# Side-chain recognition between a minibinder and a carboxyltransferase domain

Target sequence: DPDRIEPSLDTLVPDNPNTPYDMKELIHKLADEGDFYEIQEEFAKNIITGFIRLEGRTVGVVANQPLVLAGCLDIDSSRKAARFVRFCDAFEIPLLTLIDVPGFLPGTSQEYGGVIKHGAKLLYAYGEATVPMVTVITRKAYGGAYVVMSSKHLRADFNYAWPTAEVAVMGAKGATEIIHRGDLGDPEKIAQHTADYEERFANPFVASERGFVDEVIQPRSTRKRVARAFASLRNKSVQMPWKK

Starting binder sequence: MTLEEAKQDMLQGILNAMNPDSTPWEIFGLAAAEAIRFRQKGFSRKEVAEMMLFALQRIGDEVEEKQRENN

In silico complex, binder last:
């Protein structure tokens, strides 16, 4: 049923932002027949990769798992996700990304450069992919970890957010000084740009109005909206080359 | 500006905005800001992704080098 809704999704994300929940519940509720075929289930469990059927078509899923390391990315999860994204792209399998990521795993000396380099490979896998890509932000979309997870910055085809989404500011002053270089000599303008940047990323409804998130959707309608997004991308790809 | 020049410009932009205790979280945020800037200049999504990969690999190498010097 293309119009199926799941009222239970309205309460999946706990009121307390630090309380974990099982992202696989969302995956099962989106999937046809609730069927999810997970790949590498026992490796880098902080990221979930696998396949569902959506309206009878195979879709690859990449999802943060709040139950494991709070959903943080690390080297292993970045490698796991990147390989899966490249596989889906090579076999023309559309990608659904489900985001609840607070950042990269804290930990300092042995992995800083590795986290940066392997995170870069994940963002590149998404950036070069040509398959349809839909993203849903359920809660945390913090900092650079959000950037590597099929974000608006690399123009995933559709970006949806739940009302519970928190798109956090990540070095707003530094980002503002890059984006608004022409105003660097004017502290008042830089301060205003910084405040505008923080507002855009802290509120999913404002982010949607400013084009950083395409739409805030009701959690219960997530399957319906995702299915329609993928259907739309099939028709548009056939009729109009939409990239390059 | 050529893609190779843009890669170096993005790298330098991130380096200029970083400080010695910038986290990977913050570094990717700066890279995202650079991505926005270059998309506004007309670089394609794929070109910007290549630029981000180039810049972040170089920064990652630099961070690893500093870790060896401090250990």
């Amino acid at each position: 049923d293309p119009d199926r809704i799941e009222p239970s999704l309205d309460t999946l994300v706990p009121d307390n932002p630090n309380t974990p929940y099982d992202m696989k519940e969302l995956i099962h509720k989106l999937a046809d027949e609730g069927d999810f075929y997970e790949i590498q289930e026992e490796f880098a469990k902080n990221i979930i990769t696998g396949f569902i059927r959506l309206e009878g078509r195979t879709v690859g899923v990449v999802a943060n798992q709040p139950l494991v390391l709070a959903g943080c990315l690390d080297i292993d999860s970045s490698r796991k996700a990147a390989r899966f994204v490249r596989f889906c792209d090579a076999f023309e399998i559309p990608l659904l990304t489900l985001i609840d990521v607070p950042g990269f795993l804290p930990g300092t000396s042995q992995e800083y450069g590795g986290v940066i380099k392997h995170g870069a490979k994940l963002l590149y896998a998404y950036g070069e992919a040509t398959v349809p890509m839909v993203t849903v932000i359920t809660r945390k979309a913090y900092g650079g970890a959000y950037v590597v997870m099929s974000s608006k910055h690399l123009r995933a085809d559709f970006n949806y957010a739940w009302p519970t989404a928190e798109v956090a500011v990540m070095g707003a002053k530094g980002a503002t000084e890059i984006i608004h270089r022409g105003d660097l000599g004017d502290p008042e303008k830089i301060a205003q740009h910084t405040a505008d940047y923080e507002e855009r990323f802290a509120n999913p409804f404002v982010a949607s109005e400013r084009g950083f998130v395409d739409e805030v959707i009701q959690p219960r309608s997530t399957r319906k909206r995702v299915a329609r997004a993928f259907a739309s991308l099939r028709n548009k790809s056939v009729q109009m080359p939409w990239k390059k | 500006m050529t893609l190779e020049e843009a890669k170096q410009d993005m790298l330098q932009g991130i380096l200029n905005a970083m400080n010695p205790d910038s986290t990977p979280w913050e570094i990717f945020g700066l890279a995202a800001a650079e991505a926005i800037r270059f998309r506004q200049k007309g670089f394609s999504r794929k070109e910007v992704a290549e630029m981000m990969l180039f810049a972040l690999q170089r920064i990652g190498d630099e961070v690893e080098e500093k870790q060896r010097e401090n250990n």

The target was the C-terminal CoA carboxyltransferase domain of the propionyl-CoA carboxylase beta chain from Roseobacter denitrificans. The binder had 71 residues, so every residue below with a number above 100 belongs to the target. Every binding outcome came from a prediction of the interface, and the structures too were computed, not measured.

Two binder helices covered the site. Helix 2 placed F28 in a nonpolar pocket lined by target residues including F104, I116 and V148, then ran past I178 and I179 toward R181. Helix 3 lay along the target helix bearing A120 and Y124, where binder L53 and L56 made nonpolar contacts and D61 and E64 formed salt bridges with target K117.

## Round 1: F28L

With F28L in helix 2, predicted affinity decreased sharply. The phenylalanine had touched target F104, I116, L123 and V148 and the small residues G119, A120 and G144. The leucine variant could not be placed reliably, so its contacts were unknown, but nonpolar character alone was apparently not enough here. The starting design was kept.

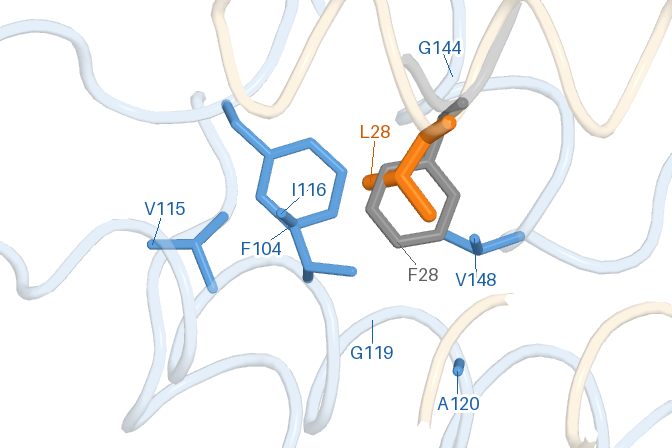
F28L is shown near target F104, I116 and V148, with the old side chain gray, the new one orange and target residues blue. Only one of the repeated predictions is pictured each time, with dashes for its possible hydrogen bonds; the text counts only contacts that most of the models share.

## Round 2: G60F

G60F, in helix 3, came out far behind in the prediction and was dropped. Glycine had only grazed target G113, I116 and K117, and the variant gave no dependable bound structure. A bulky ring probably had no room between the closely spaced helices.

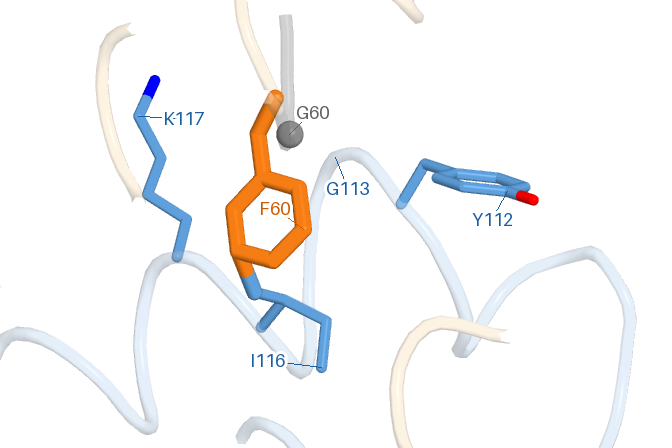
G60F is shown beside target G113, I116 and K117.

## Round 3: R37Y

Computed binding went up with R37Y, which was carried forward. This helix 2 arginine had rested on target I178, close to the positive charge of R181. Tyrosine lay against R181 itself, plausibly replacing repulsion with a favorable contact between ring and cation. Elsewhere, the backbone of binder S22 and T23 gained hydrogen bonds to target Y112.

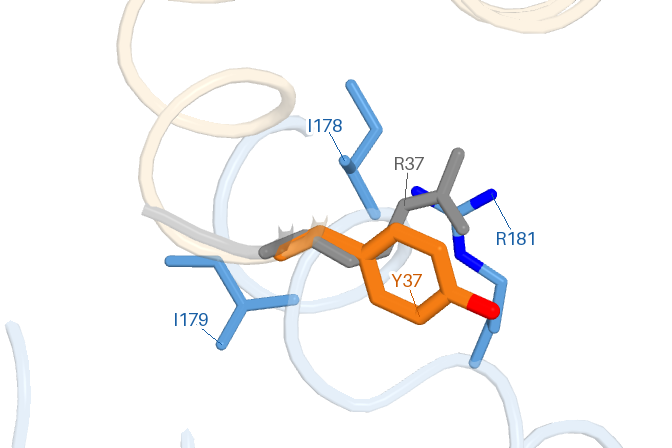
R37Y is shown with target I178, I179 and R181.

## Round 4: L30E + E50I

The pair L30E + E50I came out behind the best design so far in the prediction and was discarded. In helix 2, L30 had touched target G174 and I178, whereas glutamate kept only I178. In helix 3, isoleucine settled against target Y124, which E50 had only brushed. A charge beside nonpolar I178 may have outweighed that gain, but neither swap was tried alone.

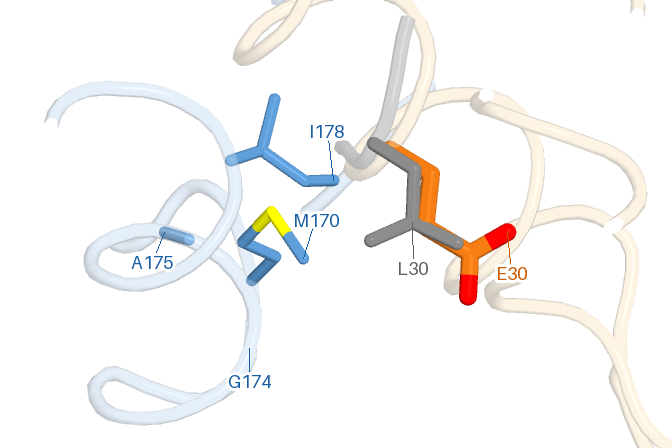
L30E is shown near target G174, A175 and I178.

## Round 5: M52Q + Q57M

Predicted affinity increased with M52Q + Q57M, and both helix 3 swaps were kept. At position 52, glutamine retained methionine's contact with target L123 but lost L154. At 57, methionine lay against target K117 and K121, which glutamine had scarcely reached. The hydrocarbon stems of lysines can suit a flexible nonpolar partner, although the gain could not be assigned to either swap.

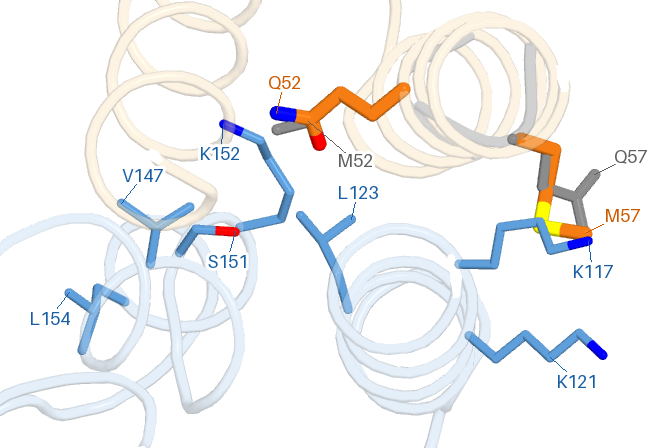
M52Q + Q57M is shown with target K117, K121, L123 and L154.

## Round 6: A49F

A49F sent computed binding down, so alanine stayed in helix 3. It had sat against target Y124 and G127; phenylalanine kept both and added L154, while binder W25 lost target Y142. The ring may have shifted the binder's seating, a reminder that an added contact need not improve the fit.

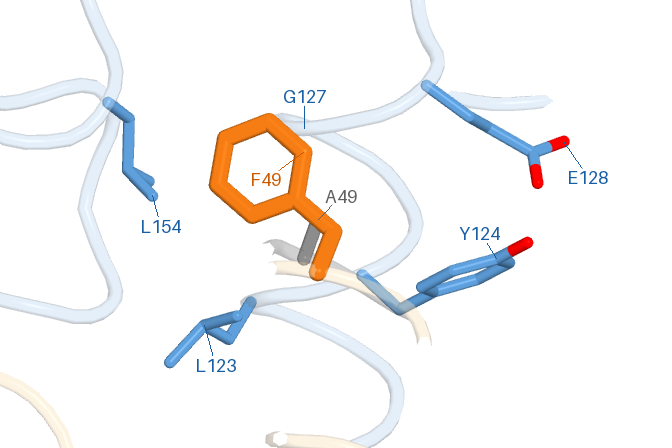
A49F is shown beside target Y124, G127 and L154.

## Round 7: Q67L

Q67L, late in helix 3, left predicted affinity about the same and was not adopted. Glutamine had hydrogen-bonded to the backbone of target S109 and Q110. Leucine touched both without those bonds, so packing may have roughly compensated for them.

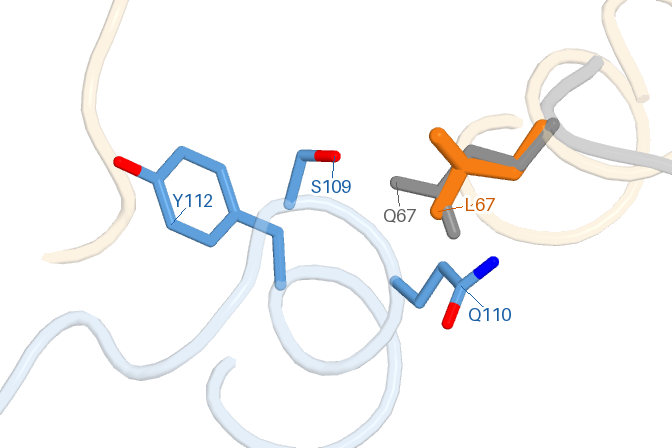
Q67L is shown with target S109, Q110 and Y112.

## Round 8: F28N + R45S

Computed binding went down steeply with F28N + R45S, and neither swap was kept. In the target pocket, asparagine retained F104 and G144 but lost I116, G119, A120 and V148. In helix 3, R45 had skimmed target G127 and A129, while serine met R155. A small polar amide in a nonpolar pocket was the likelier cause, though the pairing left this unproven.

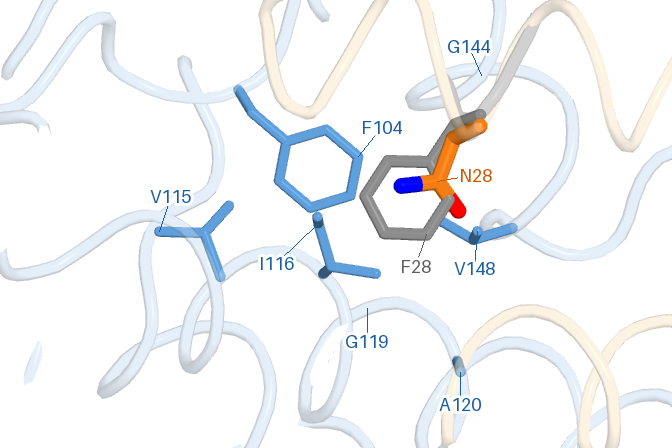
F28N is shown among target F104, I116, G144 and V148.

## Round 9: L56E + V63S

L56E + V63S came out far behind in the prediction and was set aside. Along helix 3, L56 had covered target I116 and A120, and V63 had covered Y112 and G113. No trustworthy arrangement emerged for the variant. Burying a carboxylate is costly and serine offers little nonpolar surface, so either swap could have contributed.

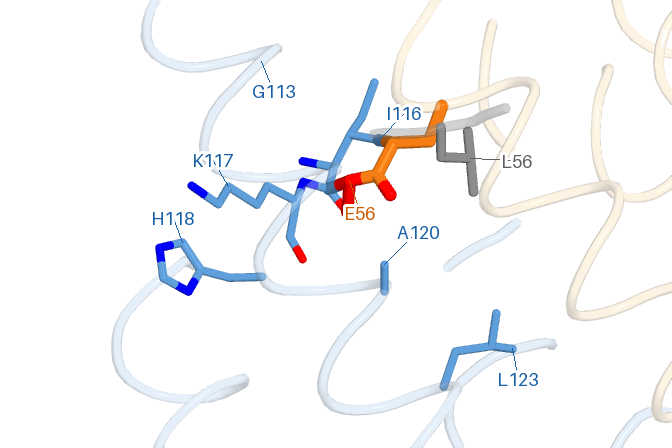
L56E is shown near target I116, K117 and A120.

## Round 10: F28I

With F28I, computed binding held about level, and phenylalanine stayed. Isoleucine preserved contacts with target F104, G119, G144 and V148 while losing I116 and A120. The pocket therefore did not appear to require an aromatic ring. Branching may have mattered, but the contacts did not explain why isoleucine was tolerated when leucine, in the starting design, was not.

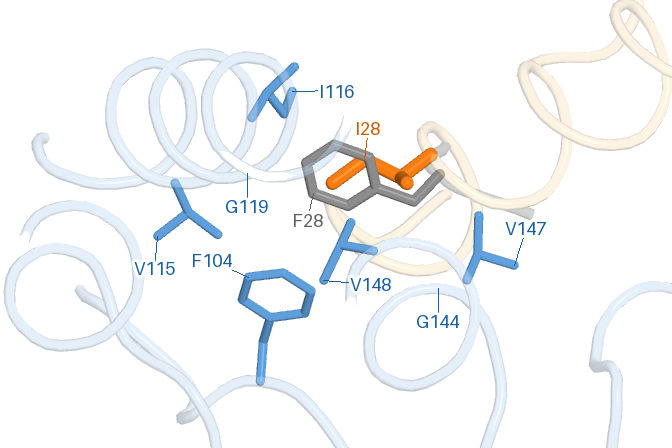
F28I is shown among target F104, G119, G144 and V148.

## Round 11: E50K + M57E

Predicted affinity hardly moved with E50K + M57E in helix 3, and the pair was not retained. Position 50 touched target Y124 with either charge. Glutamate at 57 loosened methionine's contacts with target K117 and K121 and formed no salt bridge. Unless K50 compensated, methionine's packing was probably dispensable.

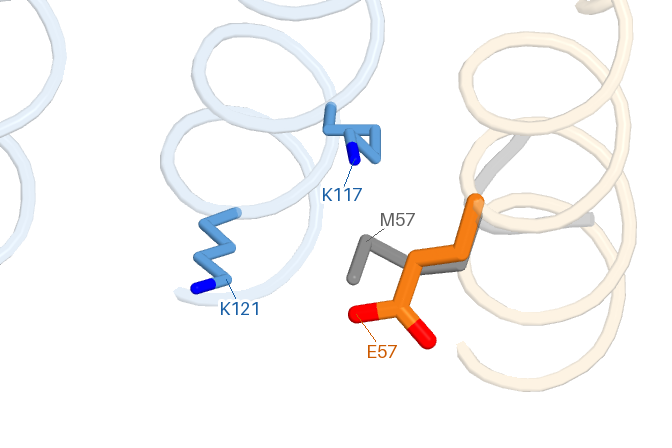
M57E is shown beside target K117 and K121.

## Round 12: Y37R

The reversion Y37R came out about even with the best design so far in the prediction, so tyrosine remained. It had touched target I179 and R181, whereas arginine found no lasting partner. Binder W25 meanwhile gained a hydrogen bond to the backbone of target V169. Tyrosine's earlier advantage may thus have depended on the surrounding sequence.

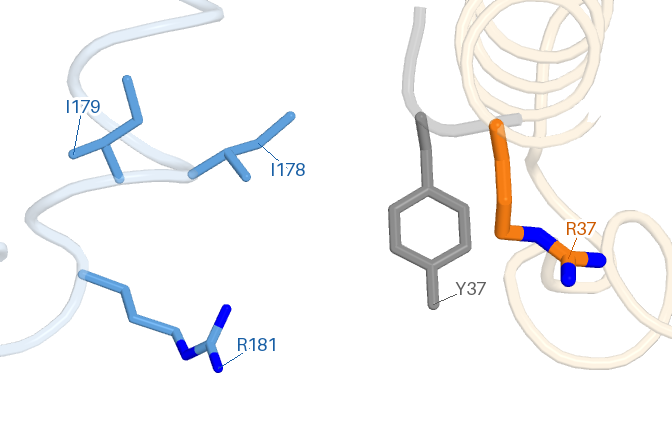
Y37R is shown with target I178, I179 and R181.

## Round 13: Y37Q

Y37Q made little difference to computed binding and was not carried forward. Glutamine gave up tyrosine's contact with target R181 and only brushed I178 and I179. Binder R45 gained hydrogen bonds to the backbone of target L154 and R155, possibly offsetting the loss.

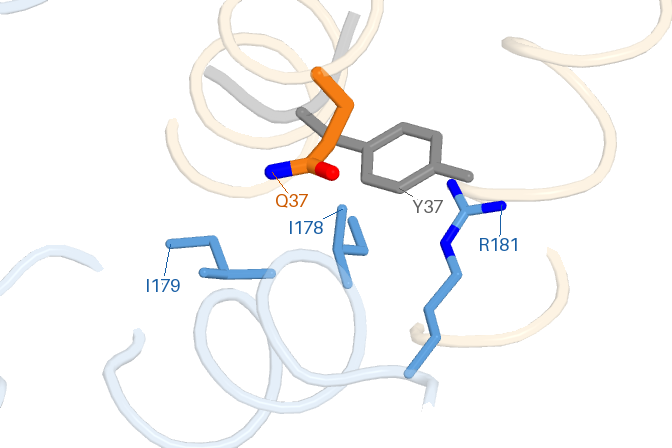
Y37Q is shown near target I178, I179 and R181.

## Round 14: P24I

After P24I, early in helix 2, predicted affinity was essentially unchanged, and proline was kept. Both residues touched target Y112 and V115. Isoleucine exchanged I116 for F104 and added a hydrogen bond from its backbone to Y112, suggesting that this patch accepted either nonpolar shape.

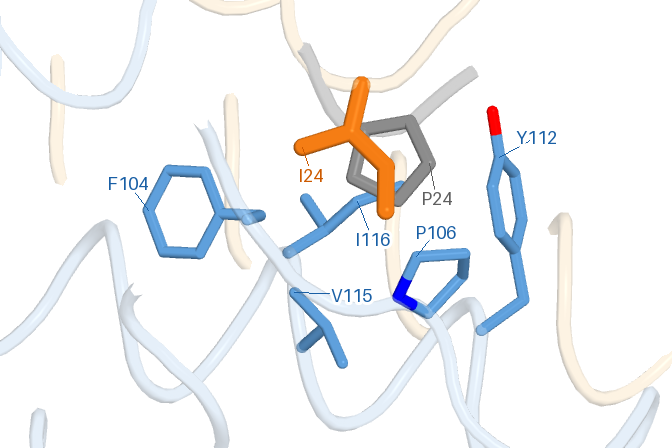
P24I is shown beside target F104, Y112 and V115.

## Round 15: Q67E

Q67E came out ahead in the prediction and joined the best design so far. Glutamine's hydrogen bonds to the backbone of target S109 and Q110 gave way to one from glutamate to the backbone of Y112. A carboxylate is a strong acceptor for a backbone NH, which may have outweighed the nearby negative charge of target E111.

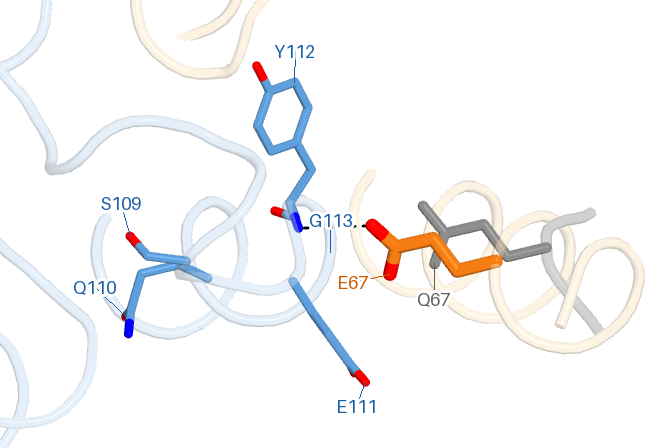
Q67E is shown with target S109, Q110, E111 and Y112.

## Round 16: V63K

Computed binding stayed about the same with V63K in helix 3, and valine remained. It had touched target Y112, G113 and I116; lysine kept only Y112. Its stem could plausibly rest on that ring with the charge left in solvent.

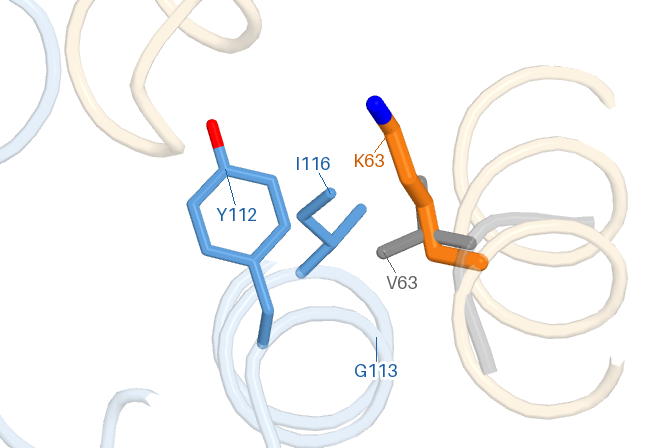
V63K is shown near target Y112, G113 and I116.

## Round 17: A33F

A33F, in helix 2, finished level in the prediction and was not adopted. Phenylalanine kept alanine's contacts with target A175, I178 and I179 and added V169 and Y197. On helix 3, however, L53 lost target K121 and L56 lost I116, so gains and losses may have cancelled.

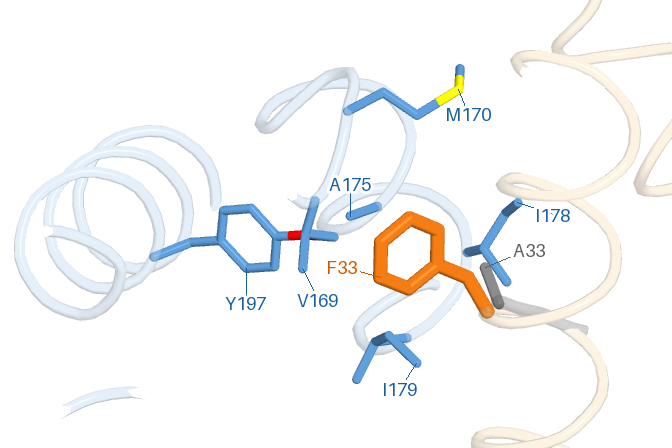
A33F is shown among target V169, A175, I178, I179 and Y197.

## The resulting design and what the predictions favored

The overall best design carried R37Y + M52Q + Q57M + Q67E. It came out far ahead of the start in the prediction, with moderate confidence in its modelled interface.

Final binder sequence: MTLEEAKQDMLQGILNAMNPDSTPWEIFGLAAAEAIYFRQKGFSRKEVAEMQLFALMRIGDEVEEKERENN

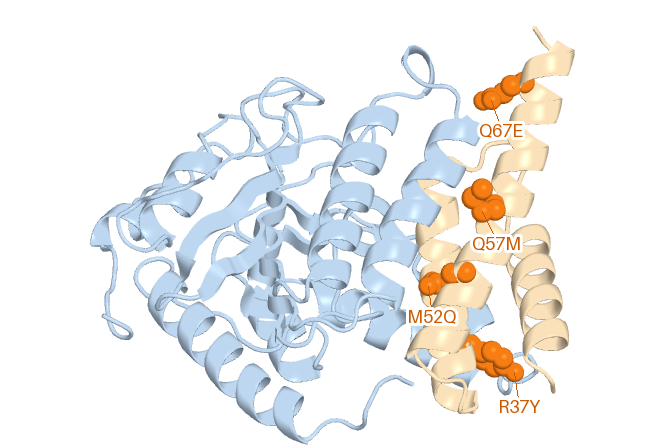
The whole final complex is shown with the target pale blue, the binder pale orange and side chains that differ from the start as orange spheres.

The predictions favored a closely fitted nonpolar core. Binder position 28 took phenylalanine or isoleucine in the pocket around target F104 and V148. Binder L53 and L56 covered the target helix around A120, with small residues preferred over phenylalanine at 49 and especially 60. Binder W25 and the salt bridges from D61 and E64 to target K117 also formed part of the interface, but were never varied.

At the edges, the predictions favored glutamate at 67, bonded to the backbone of target Y112, and the combination of Q52 with M57. Tyrosine at 37 suited target R181, although glutamine and arginine later did about as well. Binder positions 24 and 33 tolerated larger nonpolar residues, and 63 tolerated lysine.

The changes to avoid, as modelled, were leucine at 28 and bulky rings at 49 or 60. Polar replacements at 28, 30 and 56 also looked unfavorable, with the caution that each was tried only alongside another swap.